# Mutating a helical minibinder against an SRPBCC family protein

The target, an SRPBCC family protein from a Solirubrobacterales bacterium: MGDVVSQSIEIDAPIERVWDVVMDPDRLGEWVTIHEEVSDLPAGDLHKGSRFSQRLKLKGVPLKVRWEITECDPPNEALWMGEAAAGAKARIAYELSERDGVTVFGYENEFELPAGRLGKLAGRAFNAMSGDREAELSLARLKKVVEGG

The starting binder, 64 residues long: NDEEDDDDYDEESYELWKDIYEAIKKYLKNNDGLSDEDREYMYNLLEALEKYFKKYEKYKKKKQ

The predicted pose of the binder on its target:
Amino acid sequence: MGDVVSQSIEIDAPIERVWDVVMDPDRLGEWVTIHEEVSDLPAGDLHKGSRFSQRLKLKGVPLKVRWEITECDPPNEALWMGEAAAGAKARIAYELSERDGVTVFGYENEFELPAGRLGKLAGRAFNAMSGDREAELSLARLKKVVEGG
Amino acid sequence: NDEEDDDDYDEESYELWKDIYEAIKKYLKNNDGLSDEDREYMYNLLEALEKYFKKYEKYKKKKQ
């Protein structure tokens, strides 16, 4: 049930500007549709090993995810690994490239609900509910934020 | 029959499953565009959760 949601979008902005937005936790509320708040932020820019918490509302379900940045290669790649209550887990991967002055922002996520039979059933149900709509909407917002500001 | 009892009966797990149950119910009520297959699958999940809630209540009574 760990199907990967994978989406990409072209953003008419320099790669460094896109990177600076997506890797700034204080700006998640500007583009991530399910974002509510962050806490326990480290000083300075995020890097490999940075940890912080994020409260989300996924399909009406409140979650607090404890993130660790496990890969960070600015301005091209980042990997976020997260744990939440009851053994739920999350993974978000960013992949950025630049073609002819346009940034291609690749976004992947994978959410795993608590282990066991119920978790597997719920995961399939959530996948059917979303169909990538939250990722699609968030990327559209990101494009507006970066291009407008 | 609890041969594969890998469900968690702590309060945090119960609350999470309750939130999931309510979210699925709300989604089914508000979305006519689901395929019949997906809709039936979601009803199957709700049924499984209802059984879990009953088991949880029995488990909690025994712990009192």

All structures and binding effects described here were predicted by computation, and none was measured.

The site centred on a largely nonpolar helical stretch of the target, presenting Leu118, Leu121, Ala122, Ala125, Phe126 and Ala128, with positive charges at Arg117 and Arg124. Target loops added Ala86, Pro114 and Met129, and its strands supplied Val61, Pro62 and Ala85.

The binder met this surface with two helices. The first contributed Trp17, Asp19, Ile20, Ile24 and Tyr27, and the second Asp38, Tyr41, Met42, Leu45, Leu49 and Tyr52. Each variant was made from the best binder so far, called the current lead, and compared with it.

## Methionine in place of Trp17

With methionine in place of Trp17, predicted binding was much weaker. The tryptophan had rested against the target's Pro114, Leu118 and Ala122. A thin, flexible chain may have been a poor substitute for its broad ring in this design, but the variant could not be placed reliably on the target, so its contacts were unknown. The starting design remained the current lead.

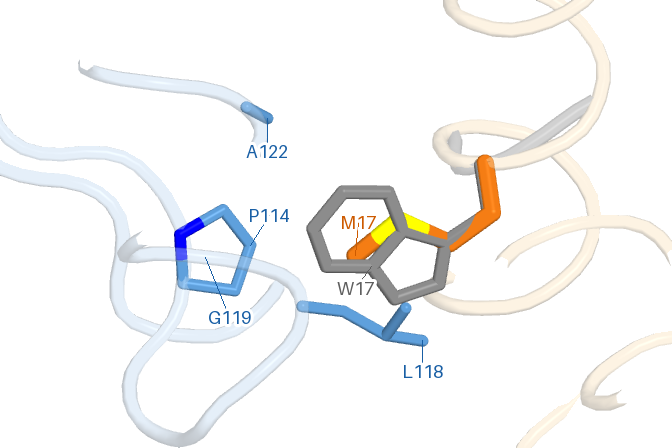
Methionine (orange) in place of binder Trp17 (gray), with the variant overlaid on the earlier pose beside target Pro114, Leu118, Gly119 and Ala122 (blue). Each close-up shows one of several predicted models, with close polar atoms joined by dashes; the text counts only contacts that most of the models share.

## Serine in place of Ile24, valine in place of Ala48

A variant with serine in place of Ile24 and valine in place of Ala48 was expected to be a much weaker binder. Ile24 had touched the target's Phe126, while Ala48 had only grazed target Arg117, Leu118 and Leu121. No dependable binding geometry emerged. Serine could have removed a hydrophobic contact, or valine could have crowded the target helix. Neither was kept.

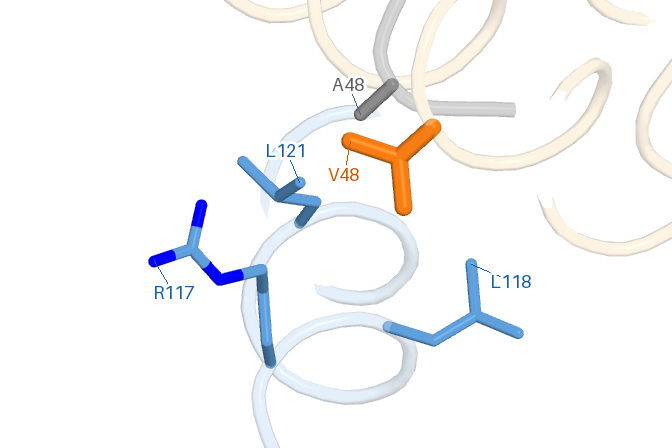
Valine in place of binder Ala48, near target Arg117, Leu118 and Leu121.

## Leucine in place of Tyr41

Leucine in place of Tyr41 made predicted binding stronger. From the second helix, the tyrosine had leaned on the target's Leu121 and Arg124, whereas leucine met target Arg124 and Ala125. A compact aliphatic group plausibly fitted better between the alanine's methyl group and the arginine's hydrocarbon stem. This variant became the current lead.

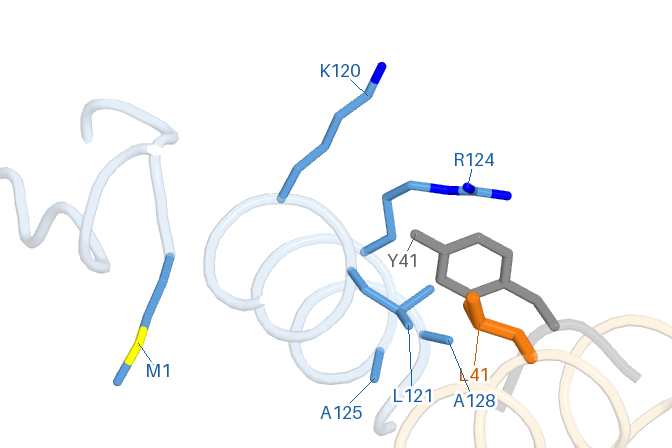
Leucine in place of binder Tyr41, among target residues including Leu121, Arg124, Ala125 and Ala128.

## Proline in place of Asp2, lysine in place of Asn44

Predicted binding was stronger with proline in place of Asp2 and lysine in place of Asn44. Position 2, in a loop, had no lasting target contact before or after. Asn44 had only brushed the target's Leu121, and lysine lay against it, though near the like charges of target Arg117 and Arg124.

Lysine's long carbon chain may have gained more than the repulsion cost, but no variant separated its effect from the proline's. Both mutations joined Leu41 in the current lead.

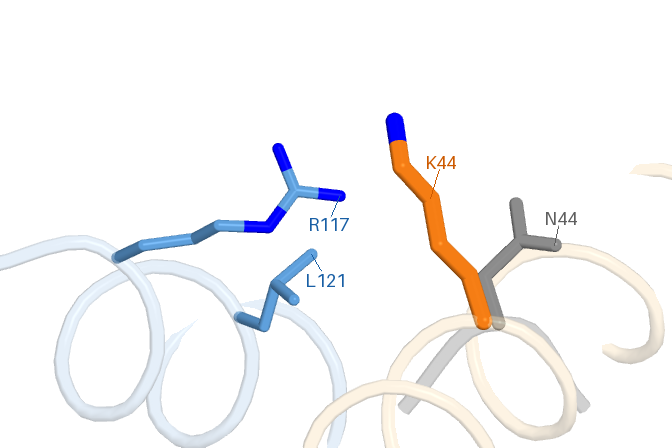
Lysine in place of binder Asn44, beside target Arg117 and Leu121.

## Valine in place of Asp7, leucine in place of Asp19

Together, valine in place of Asp7 and leucine in place of Asp19 gave much weaker predicted binding. Loop position 7 let go of the target's Leu118, and position 19 traded target Pro62 for Leu58, Lys59, Val61 and Phe126. Elsewhere, binder Glu12 lost its salt bridge to target Arg66 and its contact with target Ala85, and binder Ser13 left target Ala86.

These scattered losses suggested that the binder had shifted, giving up more than the new hydrophobic contacts returned. The pair was dropped.

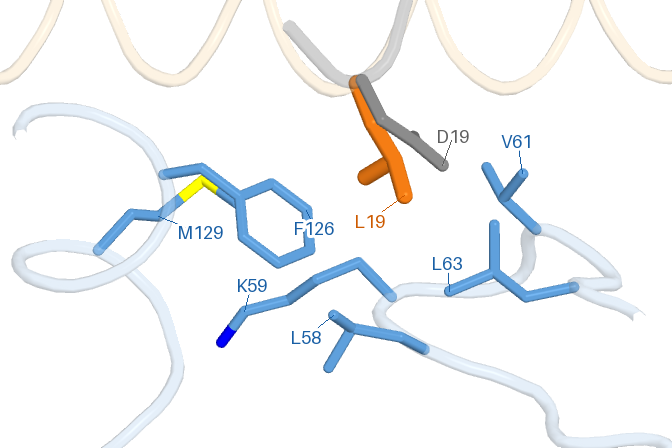
Leucine in place of binder Asp19, with the old binder overlaid on the new pose, near target residues including Leu58, Lys59, Val61 and Phe126.

## Phenylalanine in place of Ile24

With phenylalanine in place of Ile24, the design was expected to be a stronger binder. Isoleucine had reached only the target's Phe126, but the ring spanned target Ala125, Phe126 and Met129, probably filling this nonpolar patch more completely. Binder Leu16 also gained contact with target Pro114, and binder Leu45 took over from binder Met42 against target Ala125. Phe24 was carried forward in the current lead.

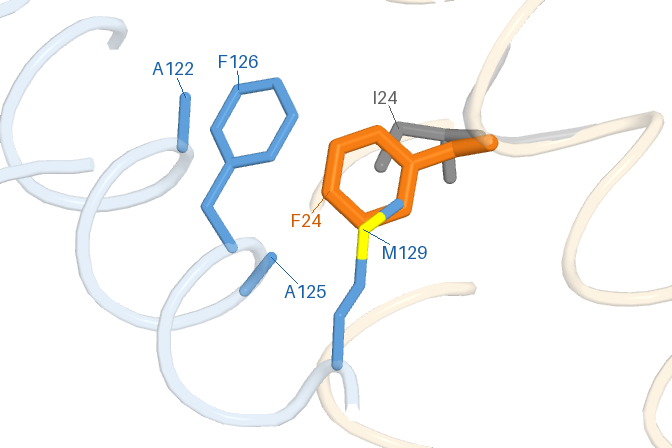
Phenylalanine in place of binder Ile24, facing target Ala122, Ala125, Phe126 and Met129.

## Tyrosine in place of Ser13

Tyrosine in place of Ser13 left predicted binding much weaker. The serine had been just within reach of the target's Ala86, while tyrosine pressed against that residue and target Pro114. Meanwhile, binder Asp7, Glu12 and Leu45 lost their contacts with target Leu118, Ala85 and Ala125, respectively. The bulky ring may have made room for itself by unsettling the wider interface, and serine was retained.

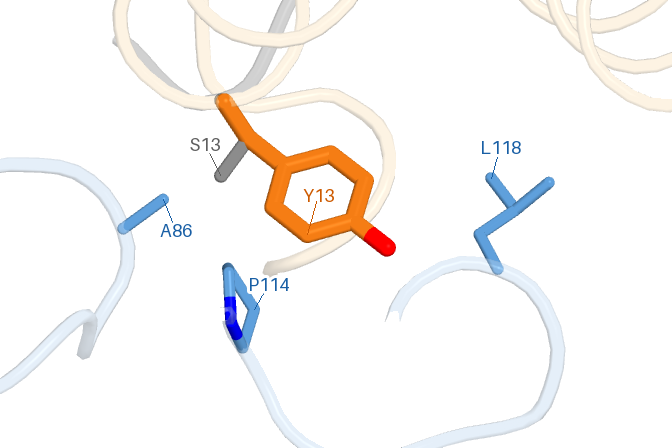
Tyrosine in place of binder Ser13, near target Ala86, Pro114 and Leu118.

## Aspartate in place of Glu3

Predicted binding was essentially unchanged by aspartate in place of Glu3. Neither residue made persistent contact with the target from this loop, and the mutation shortened the side chain without altering its charge. The current lead kept its glutamate.

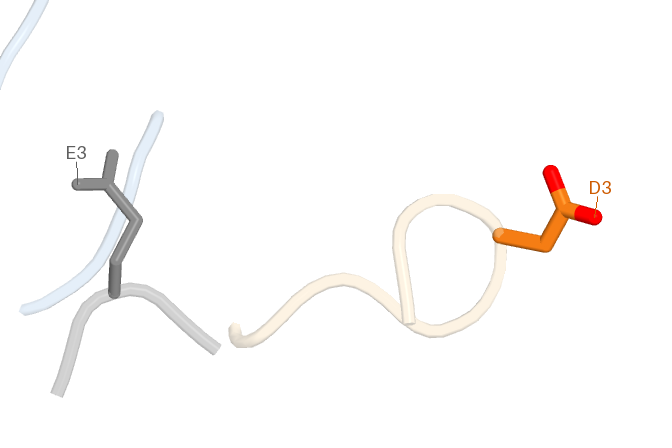
Aspartate in place of binder Glu3, with the old binder overlaid on the new pose and no target residue near enough to draw.

## Leucine in place of Ile20

The variant with leucine in place of Ile20 was expected to be a far weaker binder. Both isomers touched the target's Val61 and Phe126, so the local contacts did not explain the result. On the binder's second helix, Met42 exchanged target Met129 for target Ala125, which binder Leu45 lost. Moving the side chain's branch point may have altered how both helices sat. Isoleucine stayed.

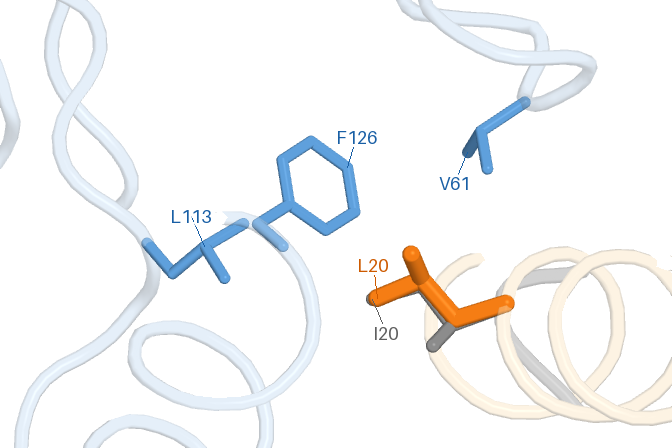
Leucine in place of binder Ile20, beside target Val61, Leu113 and Phe126.

## Tyrosine in place of Ser13, alanine in place of Leu45

Combining tyrosine in place of Ser13 with alanine in place of Leu45 made predicted binding much weaker. Tyrosine reached the target's Ala86, Pro114 and Leu118. Leu45 had covered target Leu121, Ala122 and Ala125, of which alanine kept only Ala122. Binder Trp17 and Phe24 gained contacts, but binder Asp7, Ile20 and Met42 parted from target Leu118, Phe126 and Ala128, respectively.

Because the tyrosine alone had already been costly, alanine's share of the loss was uncertain. The variant was set aside.

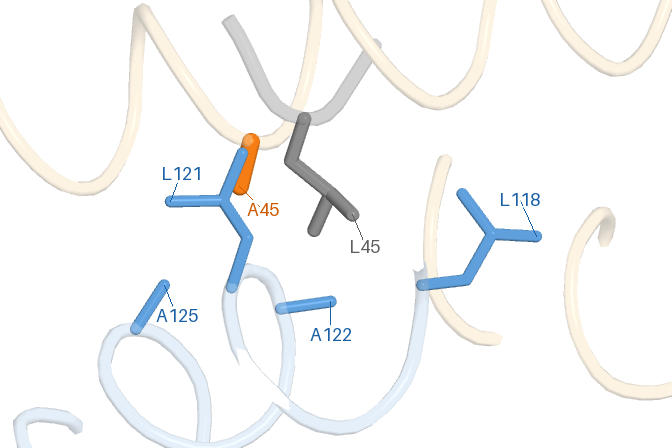
Alanine in place of binder Leu45, opposite target Leu118, Leu121, Ala122 and Ala125.

## Valine in place of Leu16 and of Ile20

Predicted binding was far weaker with valine in place of both Leu16 and Ile20. Position 16 kept the target's Ala85 but swapped target Pro114 for Leu63, while position 20 still met target Val61 and Phe126. Target Ala86 gained a backbone hydrogen bond with binder Ser13 and a contact with binder Trp17.

The contacts offered no clear explanation. Valine buries less surface and favors helices less than either original residue, which could have mattered at either position. Neither mutation was adopted.

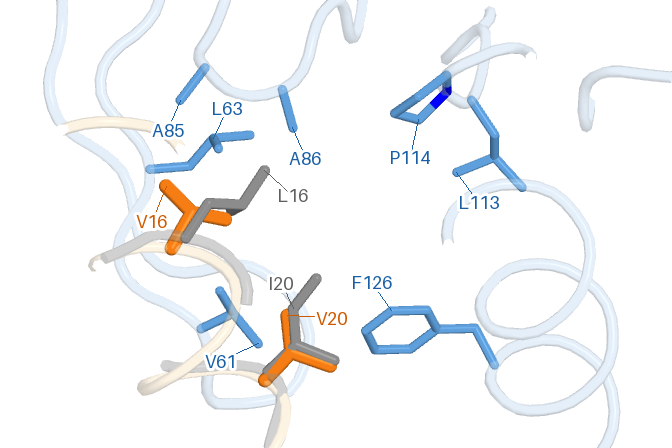
Valines in place of binder Leu16 and Ile20, near target residues including Val61, Leu63, Ala85, Pro114 and Phe126.

## Asparagine in place of Trp17

Asparagine in place of Trp17 left predicted binding about the same. Tryptophan had covered the target's Pro114, Leu118, Gly119 and Ala122, whereas asparagine merely skimmed Leu118. Binder Ile20 lost target Val61 and picked up target Ala122.

The large ring thus appeared dispensable here, despite the earlier result with methionine. Mutations acquired since then may have made the interface less reliant on it, though the contacts did not settle this. The current lead retained Trp17.

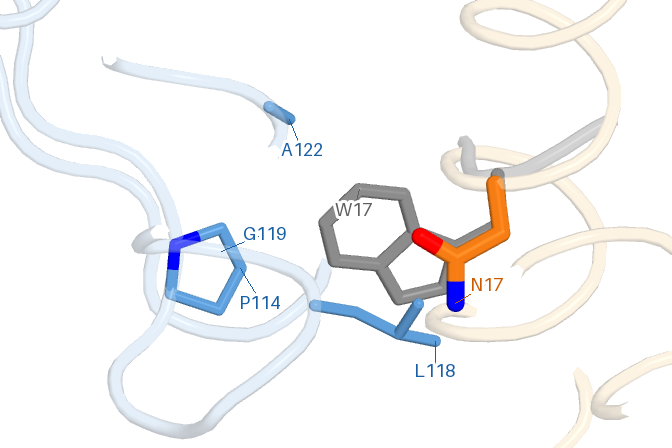
Asparagine in place of binder Trp17, near target Pro114, Leu118, Gly119 and Ala122.

## Tyrosine in place of Phe24

Much weaker binding was predicted for tyrosine in place of Phe24. The ring still touched the target's Ala125, Phe126 and Met129, and tyrosine added hydrogen bonds to the backbone of target Ala122 and Phe126. However, binder Ile20 lost target Phe126, and binder Leu45 lost target Ala125. Stripping water from the hydroxyl and accommodating it probably cost more than those bonds repaid. Phenylalanine was kept.

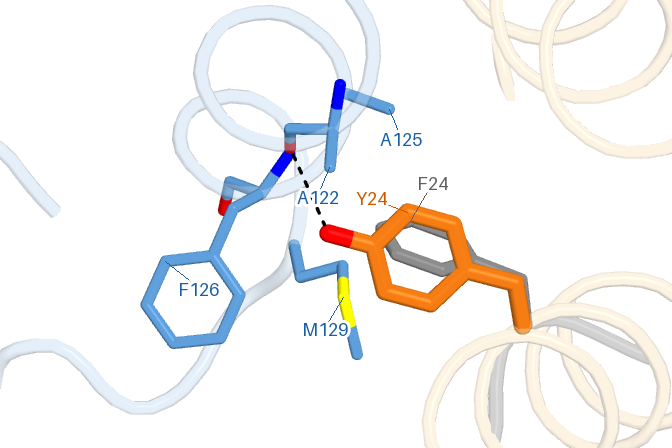
Tyrosine in place of binder Phe24, facing target Ala122, Ala125, Phe126 and Met129.

## Tyrosine in place of Ser13 and of Trp17

With tyrosine in place of both Ser13 and Trp17, predicted binding roughly matched that of the current lead. Tyr13 again met the target's Ala86 and Pro114. Tyr17 touched target Leu118 and hydrogen-bonded to the backbone of target Gly119, giving up tryptophan's contacts with target Pro114 and Ala122. Binder Asp7 and Glu12 again lost target Leu118 and Ala85.

Since Tyr13 alone had been damaging in the same background, Tyr17 appeared to compensate, perhaps by easing crowding around target Pro114. The current lead did not change.

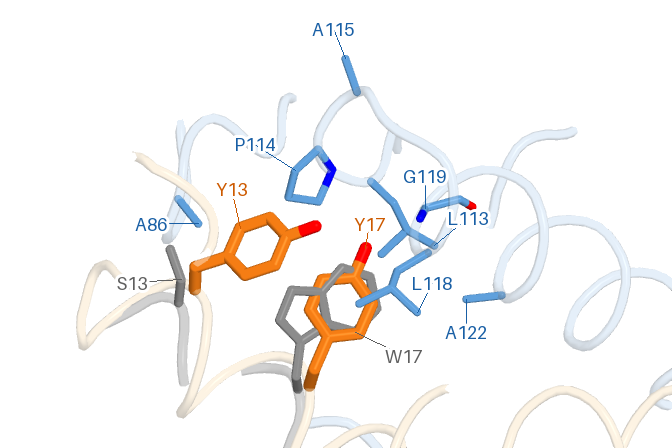
Tyrosines in place of binder Ser13 and Trp17, near target residues including Ala86, Pro114, Leu118 and Gly119.

## Glutamate in place of Ile20

Glutamate in place of Ile20 was expected to give a much weaker binder. Isoleucine had sat against the target's Val61 and Phe126, whose side chains cannot stabilize a buried negative charge. That mismatch was the likely cause, although no trustworthy model of the bound variant was obtained. The mutation was discarded.

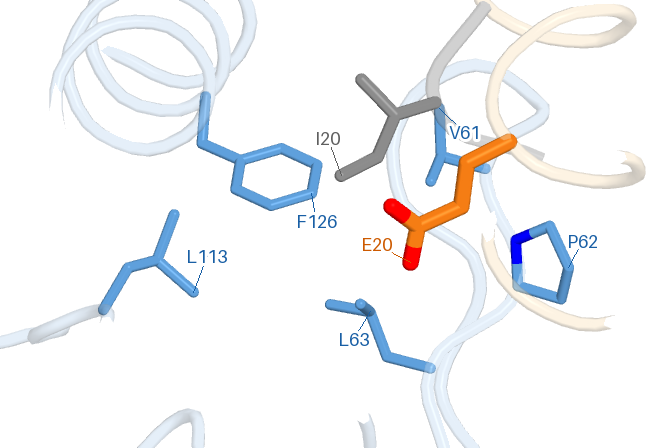
Glutamate in place of binder Ile20, near target Val61, Pro62, Leu63, Leu113 and Phe126.

## Methionine in place of Leu45

Predicted binding became much weaker with methionine in place of Leu45. Both residues touched the target's Leu121, Ala122 and Ala125, leaving the difference unexplained by contacts. Branched leucine may have matched the surface more closely, with less flexibility to lose on binding. It remained in the current lead.

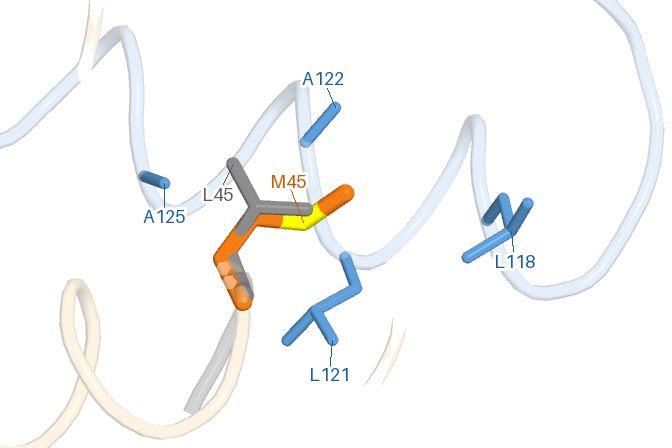
Methionine in place of binder Leu45, opposite target Leu118, Leu121, Ala122 and Ala125.

## Aspartate in place of Leu45

A variant with aspartate in place of Leu45 was expected to be a far weaker binder. Its placement on the target was too uncertain to assign contacts. A short, charged side chain presumably could not replace leucine against the target's nonpolar Leu121, Ala122 and Ala125, and aspartate also tends to destabilize helices. It was not carried forward.

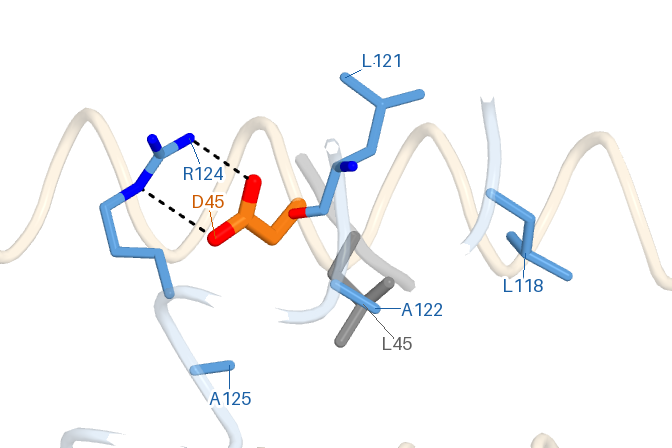
Aspartate in place of binder Leu45, near target Leu118, Leu121, Ala122, Arg124 and Ala125.

## The final design

The best design carried proline in place of Asp2, phenylalanine in place of Ile24, leucine in place of Tyr41 and lysine in place of Asn44. Its interface was modelled with confidence, and its predicted binding was much stronger than that of the starting design.

Its sequence: NPEEDDDDYDEESYELWKDIYEAFKKYLKNNDGLSDEDRELMYKLLEALEKYFKKYEKYKKKKQ

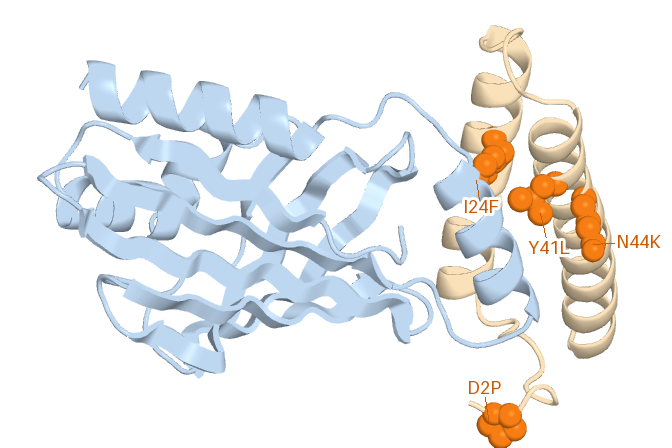
The whole final complex, with the target in pale blue, the binder in pale orange and the side chains that differ from the start as orange spheres.

## What this target wants from a binder

The predictions favored closely fitted nonpolar side chains at three binder positions: isoleucine at 20 against target Val61 and Phe126, phenylalanine at 24 across target Ala125, Phe126 and Met129, and leucine at 45 against target Leu121, Ala122 and Ala125. Beside this core, they preferred leucine to tyrosine at binder position 41. Binder Lys44 and Pro2 were favored as a pair.

Binder position 17 depended on context. Methionine was strongly disfavored in the starting design, while the later lead tolerated asparagine, or tyrosine alongside Tyr13. With tryptophan at 17, the predictions preferred a small serine to tyrosine at 13.

They argued against acidic residues at binder positions 20 and 45, and against replacing binder Asp7 and Asp19 together with valine and leucine. Even near matches in the core, namely leucine at 20, tyrosine at 24 and methionine at 45, gave much weaker predicted binding. Hydrophobicity or added hydrogen bonds alone were not enough, and the predictions appeared to favor side chains whose exact shape let both binder helices stay seated on the target.